Side-chain chemistry of a minibinder against a Thermosporothrix head-tail adaptor protein

A surface that mixes hydrophobic side chains, charges and exposed backbone asks a binder to displace water from some groups while leaving others with polar partners. The site studied here, on the head-tail adaptor protein from Thermosporothrix, poses this problem across helix, strand and loop.

Target sequence: MTIISDEDLQAFSDLATELALKDMCDVLRETRTPDGQGGTEITWTVVATVPCALIDSGQSPQEVVIAERLQGKTLKRLLVPRLTDIRGADRLRINGITYKVIDLYDPTSYEVLRRVAVEQLA

Starting minibinder, 87 residues: SKFRFKRNPSELLTGDLKEQFIEDAEDALEFARENGLSEEEAIKEFKEESRKMFREVAKDLDMSEEKVERLVDAYVSMFRKFLAKNQ

A model of the two together, with the target as the first chain:
Amino acid sequence: MTIISDEDLQAFSDLATELALKDMCDVLRETRTPDGQGGTEITWTVVATVPCALIDSGQSPQEVVIAERLQGKTLKRLLVPRLTDIRGADRLRINGITYKVIDLYDPTSYEVLRRVAVEQLA
Amino acid sequence: SKFRFKRNPSELLTGDLKEQFIEDAEDALEFARENGLSEEEAIKEFKEESRKMFREVAKDLDMSEEKVERLVDAYVSMFRKFLAKNQ
């Protein structure tokens, strides 16, 4: 007997999604189509649009700026509804800016929101 | 002594809700029993700690106090069910 049911988890997750996720994220996935010459054309297709929140990684402002300049990359944390199907090769578009997936973290059975580590593309 | 949740609130929304809730609920019940709190007093203590926890979560997400209170009420509702099963 479980103290918290899947229904309770889903209800809490739905509430958190409604209350916390104010932006929208397009999930872009590589799609291959015939090019008419025996090969394929690669395009990026929106396979889902989900609510999201994009959060900066935590560190002192000085240390974050130095690390970003030394590495040339900015790492962010994206929150999306639980069970959102995001894959490692997908790209994510939020407010006109495209991100690549850095880490998907293994979901737990009872996560409220899914987190994704992302990096802004050029 | 004063009741406090043990877990870091920054991971509540992305961590394991079941593990977090069970720990919080069991600790609140133990605190209530050790200090002779009524059920109503235990719920009040749990609610106050839940409010502190969800306010910390809300800082990163810029949620209003009204939205925080809705999350608090949902968490407290789960605690009421927990207490009903542990009588």
């Amino acid at each position: 007997m479980t103290i918290i049911s899947d229904e309770d988890l889903q209800a809490f997750s739905d509430l958190a999604t409604e209350l916390a996720l104010k932006d929208m994220c397009d999930v872009l996935r590589e799609t291959r189509t015939p090019d008419g010459q025996g090969g394929t054309e690669i395009t990026w297709t929106v396979v889902a649009t989900v609510p999201c929140a994009l959060i900066d990684s935590g560190q002192s402002p000085q240390e974050v700026v130095i690390a970003e300049r030394l590495q040339g990359k900015t790492l962010k944390r994206l929150l999306v509804p639980r069970l959102t199907d995001i894959r490692g090769a997908d790209r994510l578009r939020i407010n006109g800016i495209t991100y690549k997936v850095i880490d998907l973290y293994d979901p737990t059975s009872y996560e409220v929101l899914r987190r994704v580590a992302v990096e802004q593309l050029a | 002594s004063k009741f406090r949740f043990k877990r870091n609130p920054s991971e509540l929304l992305t961590g394991d809700l079941k593990e977090q809730f069970i720990e919080d609920a069991e600790d609140a019940l133990e605190f209530a029993r050790e200090n002779g709190l009524s059920e109503e007093e235990a719920i009040k203590e749990f609610k106050e700690e839940s409010r502190k926890m969800f306010r910390e979560v809300a800082k990163d997400l810029d949620m209003s106090e009204e939205k925080v209170e809705r999350l608090v009420d949902a968490y407290v509702s789960m605690f009421r069910k927990f207490l009903a099963k542990n009588q």

All structures and outcomes here are computed, with a prediction standing in for an assay. Each trial applies its swaps to the best design so far, called the reference, and is judged against it. Swaps always concern binder residues.

Trial 1 combines L12->W and G15->S, and the variant is predicted to keep the affinity of the starting design. In the binder loop before helix 1, L12 only grazes target V112, whereas tryptophan rests against target F12 and V112. Position 15 stays marginal, and binder K18 leaves target I4. The added packing brings no net benefit, and neither swap is kept.

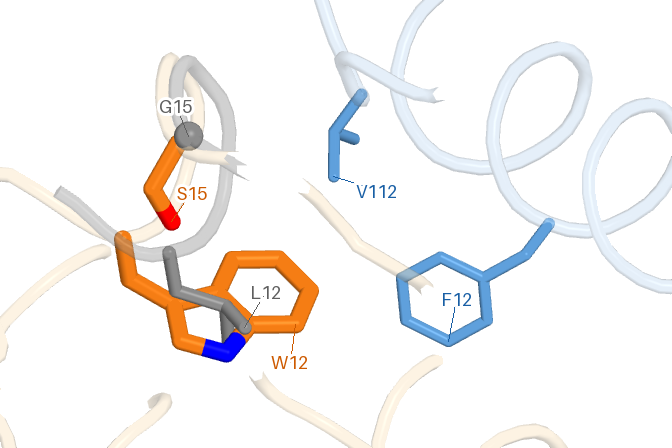
L12->W and G15->S near target F12 and V112, with old side chains gray, new ones orange and target residues blue. Dashes in these pictures mark polar contacts in a single prediction; some don't hold up in repeat predictions, and the text doesn't count them.

Trial 2, with D60->E and K67->L, is modelled as a weaker binder and is set aside. The longer acid on helix 2 packs against target I55 and forms a salt bridge with target R77. Leucine on helix 3 keeps the contact with target L19 and removes a positive charge near target K22. Both changes look attractive, but binder L61 loses target A20, and neither swap can be blamed separately.

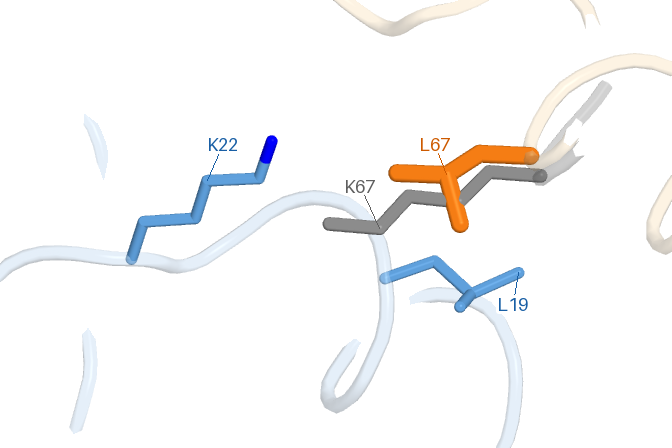
K67->L beside target L19 and K22.

In trial 3, A74->F moves predicted binding upward. Alanine on helix 3 reaches only target F12, while the ring spans D8, A11, F12 and L15 on the target helix. Covering more of this largely nonpolar face probably outweighs the lost contact between binder Y75 and target F12. F74 enters the reference.

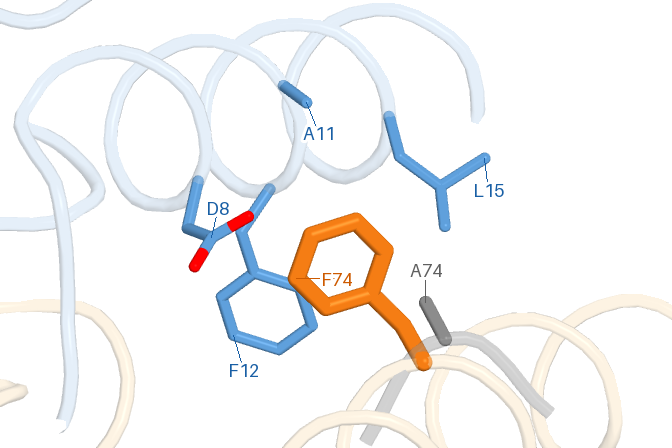
A74->F with target D8, A11, F12 and L15.

Trial 4 makes K18->E, which is expected to leave affinity about where it is. Lysine on helix 1 lies against target Y110; glutamate also reaches target T2 and I4 and hydrogen-bonds to the backbone of target I3. The cost of desolvating a carboxylate may offset these additions. The binder keeps K18.

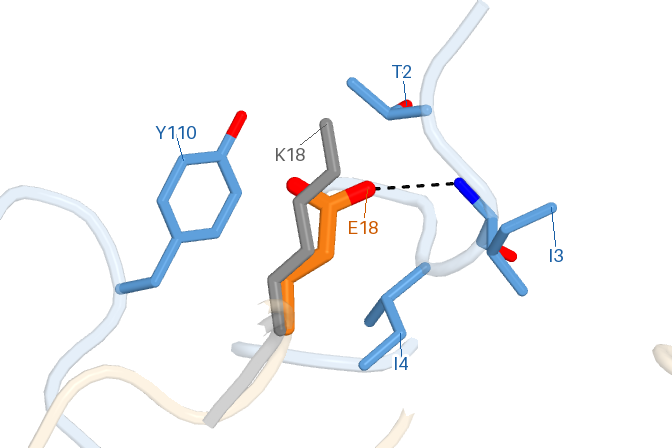
K18->E with target T2, I3, I4 and Y110.

Trial 5 pairs L12->V with L71->F and, as modelled, seems no different as a binder. Loop position 12 still only brushes target V112. On helix 3, phenylalanine retains leucine's contacts with target F12, A16 and L19 but misses L15. Nearby, binder D60 trades packing on target I55 for a salt bridge with target R77. The reference stands.

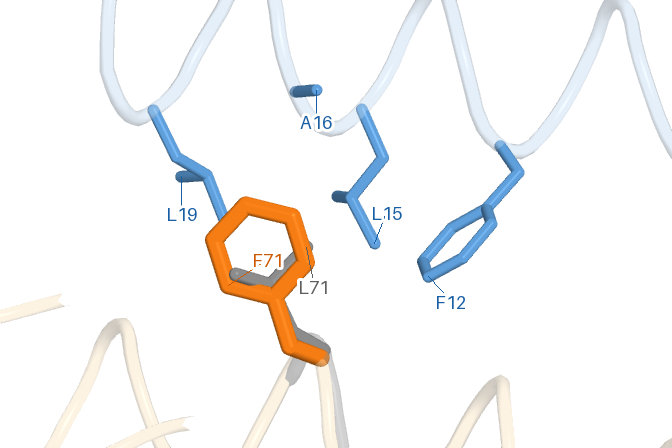
L71->F among target F12, L15, A16 and L19.

In trial 6, E26->Y with F74->L sends predicted binding sharply downward, and both are discarded. Position 26 on helix 1 has no lasting target contact in either form. Leucine at 74 holds target A11 and F12 but releases D8 and L15, and binder L13 loses its backbone hydrogen bond to target V112. Removing the ring is the likelier cause, though it is not isolated.

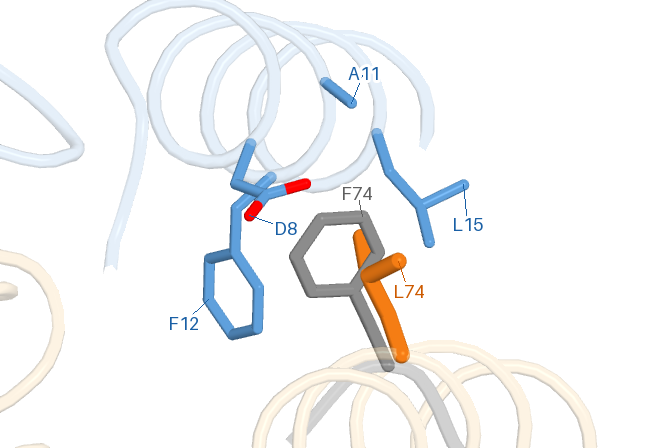
F74->L with target D8, A11, F12 and L15.

Trial 7 introduces E11->S, and the variant is predicted to roughly match the reference in affinity. The loop glutamate forms a salt bridge with target R115, while serine has no steady partner. That bridge apparently contributes little, perhaps because water competes for both charges. The swap is not adopted.

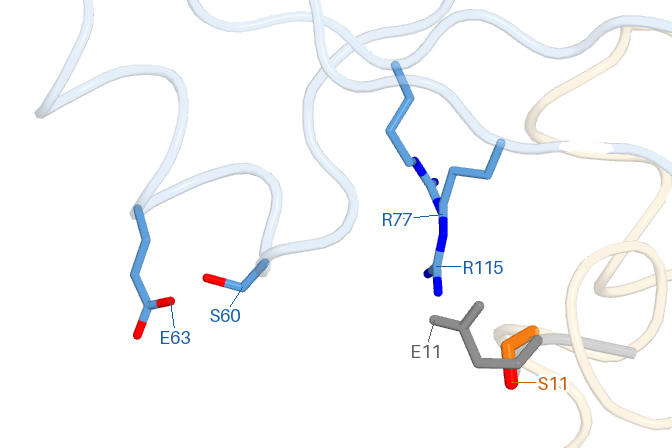
E11->S near target S60, E63, R77 and R115.

Trial 8, L71->E, yields a much weaker binder in the model and is rejected. Glutamate still touches target L15 and L19 but gives up F12 and A16, and the bridge from binder E11 to target R115 disappears. A charge is probably costly in this nonpolar patch, which offers nothing to replace its water.

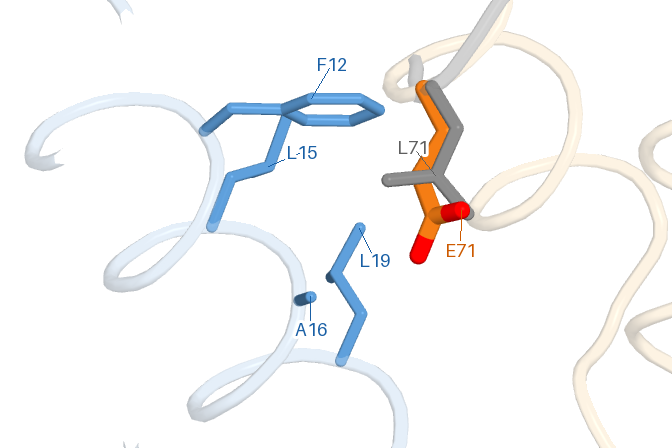
L71->E among target F12, L15, A16 and L19.

In trial 9, L17->V with L71->F moves computed binding neither up nor down. Valine on helix 1 loses target I4 and L9 but keeps target F12, V112 and the backbone hydrogen bond to Y110. Phenylalanine at 71 here reaches all of leucine's partners, again suggesting that a large hydrophobe is tolerated. Neither swap is carried forward.

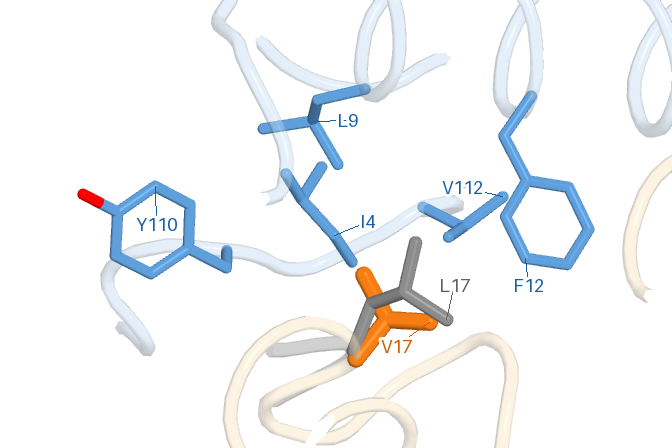
L17->V with target I4, L9, F12, Y110 and V112.

Trial 10 makes K18->Q and I22->E on helix 1, and the variant is predicted to gain affinity. Glutamine keeps target Y110 and adds both packing and a backbone hydrogen bond at target I4. Position 22 shifts from grazing target I3 to grazing M1. A neutral amide may meet backbone more cheaply than the earlier glutamate does, but the credit belongs to the pair, and both join the reference.

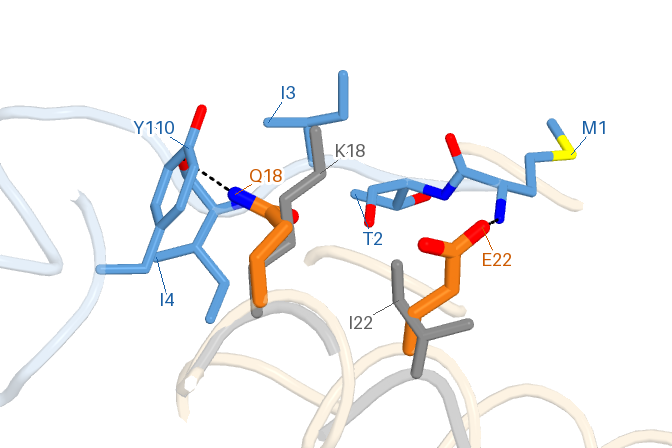
K18->Q and I22->E with target M1, T2, I3, I4 and Y110.

Trial 11, with R70->H and K85->M on helix 3, appears to bind more weakly in the model. Histidine exchanges arginine's salt bridge to target E18 and packing against target L19 for contact with target L15. Methionine finds target M1 where lysine has no steady partner, while binder Q18 lets go of target I4. Losses at either end could matter, and both swaps are dropped.

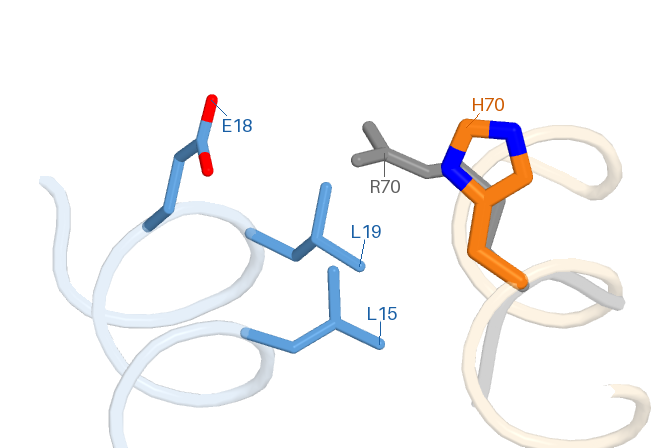
R70->H with target L15, E18 and L19.

In trial 12, E26->R with L71->V lowers predicted binding, so the reference holds. Position 26 again makes no steady target contact. Valine keeps only target F12, losing L15, A16 and L19, while binder L61 and M63 lose target L79 and A20, respectively. The shorter side chain at 71 is the natural suspect.

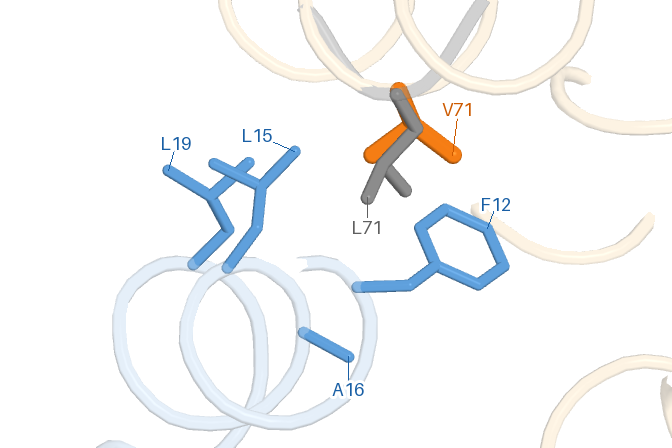
L71->V, from the paired swap, with target F12, L15, A16 and L19.

Trial 13 makes L71->V alone, and the variant is expected to lose a great deal of affinity. Its contacts again shrink to target F12, so L71 stays. Since leucine and phenylalanine serve where valine and glutamate do not, the position seems to need both reach and nonpolar character. The contacts do not explain the milder loss alongside E26->R.

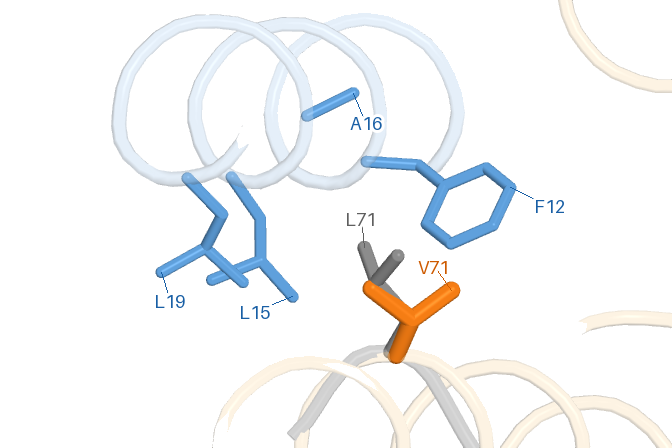
L71->V alone with target F12, L15, A16 and L19.

Trial 14, with Q18->M and E26->K, is modelled as binding about as well as the reference, which is retained. Methionine cannot make glutamine's hydrogen bond but lies along target T2, I3, I4 and Y110, and position 26 remains out of steady contact. Broader packing may compensate for the missing bond.

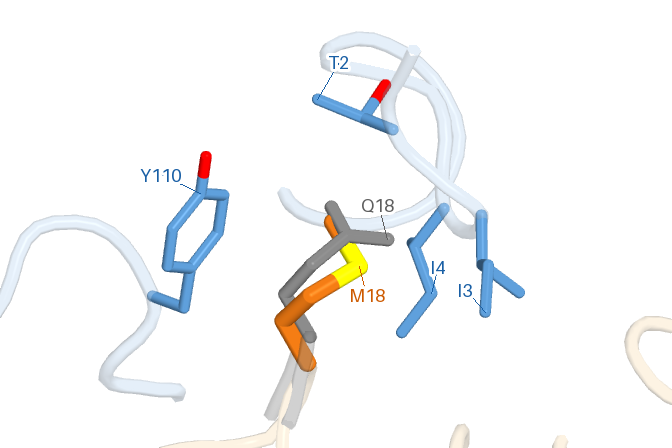
Q18->M with target T2, I3, I4 and Y110.

In trial 15, K67->W drives computed binding far downward and is not kept. Tryptophan preserves the contact with target L19 and removes the like charge near target K22, but binder R70 loses its bridge to target E18 and settles against target L15. The bulky ring may displace its neighbour. As in trial 2, a variant that relieves the apparent repulsion fares worse.

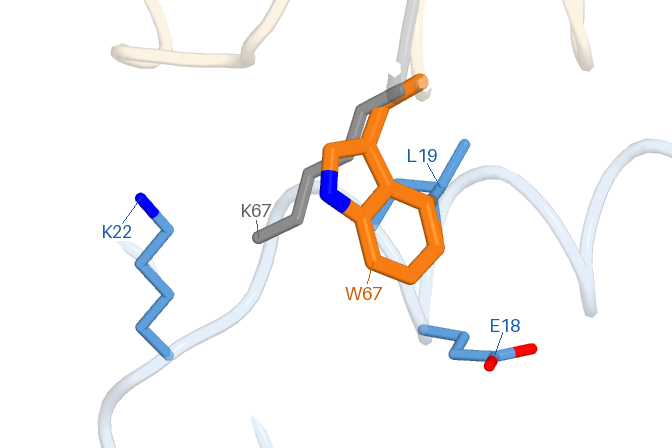
K67->W with target E18, L19 and K22.

Trial 16 combines F74->K and Y75->W on helix 3, with a large predicted loss of affinity. Lysine forms a salt bridge with target D8 and keeps F12 but abandons A11 and L15; either aromatic at 75 touches target F12. Hydrogen bonds from binder L13 to target V112 and binder Q18 to target I4 also vanish. An ion pair seems a poor substitute for the ring, although tryptophan may share the blame. Both are discarded.

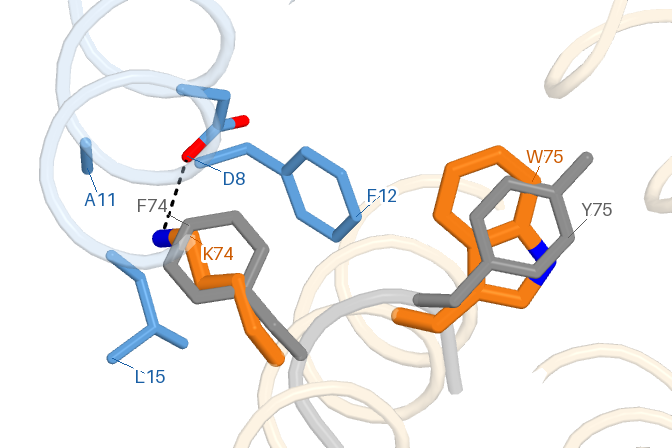
F74->K and Y75->W with target D8, A11, F12 and L15.

Trial 17, with F54->M and L61->E on helix 2, is a far weaker binder as modelled. Methionine still meets target F12. Glutamate keeps target A20, loses L79 and gains a backbone hydrogen bond to target K22, while the same distant bonds to target V112 and I4 break. A less hydrophobic helix 2 may unsettle the whole pose, but the swaps cannot be separated. Neither is retained.

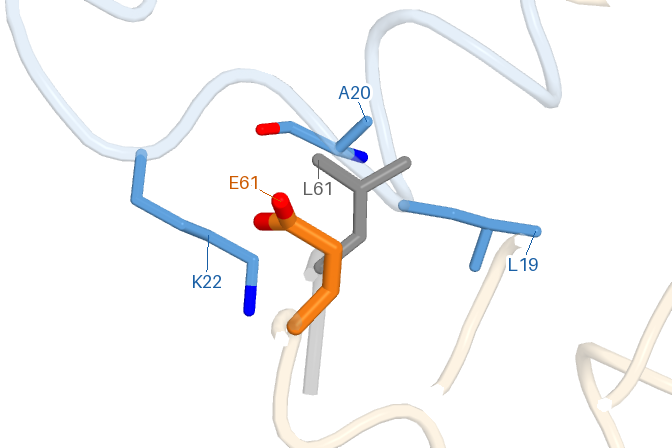
L61->E with target L19, A20 and K22, the old binder superposed on the new pose.

In trial 18, L29->R on helix 1 and F46->Y on helix 2 raise predicted binding, and both enter the reference. Neither position has a steady target contact before or after. Elsewhere, binder L13 gains target F12, binder D16 hydrogen-bonds to target T108, and binder L17 shifts its packing from target F12 to Y110. Binder R70 loses its bridge to target E18, and binder F74 leaves target D8. The effect is presumably indirect, and these mixed changes do not explain it.

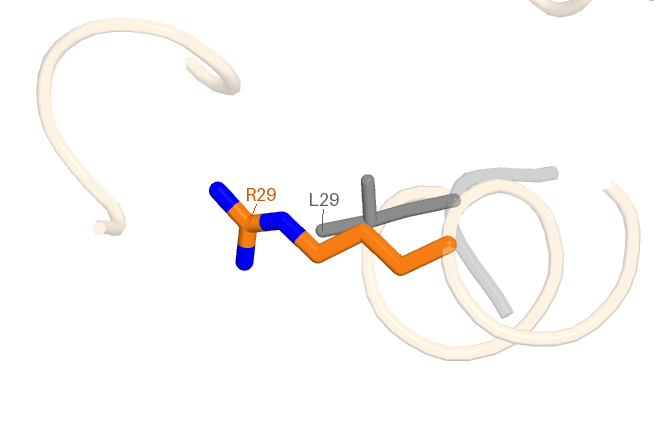
L29->R, the old binder superposed on the new pose, with no target residue near enough to draw.

Trial 19 makes K85->I, which is predicted to leave affinity essentially unchanged. At the end of helix 3, lysine by now rests against target T2, and isoleucine does likewise, so the charge seems unimportant. Binder L13 loses its packing and hydrogen bond with target V112 at no evident cost, which cautions against blaming that bond alone for earlier losses. The binder keeps K85.

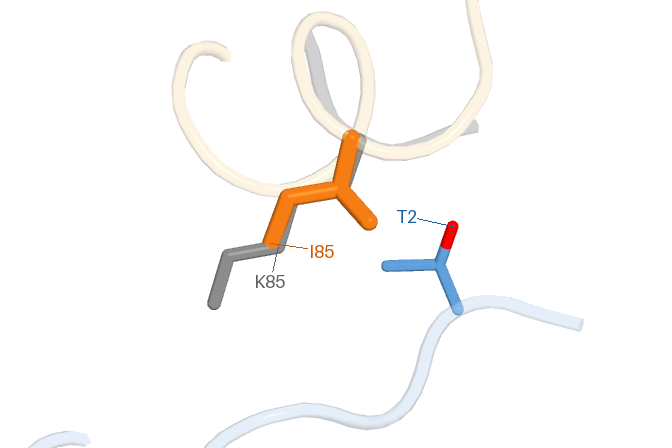
K85->I beside target T2.

The best design overall is that of trial 18. It carries A74->F, K18->Q, I22->E, L29->R and F46->Y, and is predicted to bind far better than the start, with a confidently modelled interface.

Final sequence: SKFRFKRNPSELLTGDLQEQFEEDAEDAREFARENGLSEEEAIKEYKEESRKMFREVAKDLDMSEEKVERLVDFYVSMFRKFLAKNQ

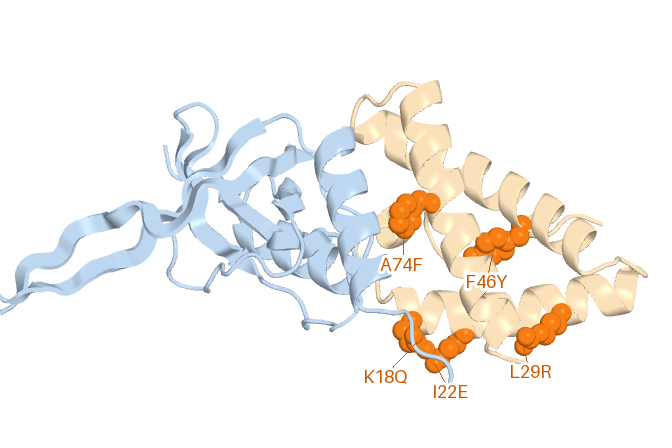
The final complex, with the target pale blue, the binder pale orange and side chains that differ from the start as orange spheres.

The predictions favor a binder that covers the nonpolar helical face formed by target A11, F12, L15, A16 and L19. Binder position 74 does best with phenylalanine, the only gain traced to a single swap. Position 71 needs a hydrophobe with reach, either leucine or, in the pairs tried, phenylalanine. Binder F54 and L61 extend this packing and are best left in place, as are K67 and R70 beside target L19.

Along the target's loops, binder L13 and L17 supply backbone hydrogen bonds and nonpolar packing, with valine tolerated at 17. Binder Q18, favored together with E22, bonds to the backbone of target T2 and I4, and methionine appears a workable alternative. Away from the interface, the binder pair R29 and Y46 is also favored. The predictions argue against charges within the hydrophobic patch, smaller side chains at 71 or 74, and tryptophan at 67. They give little reason to pursue peripheral salt bridges at the expense of central packing.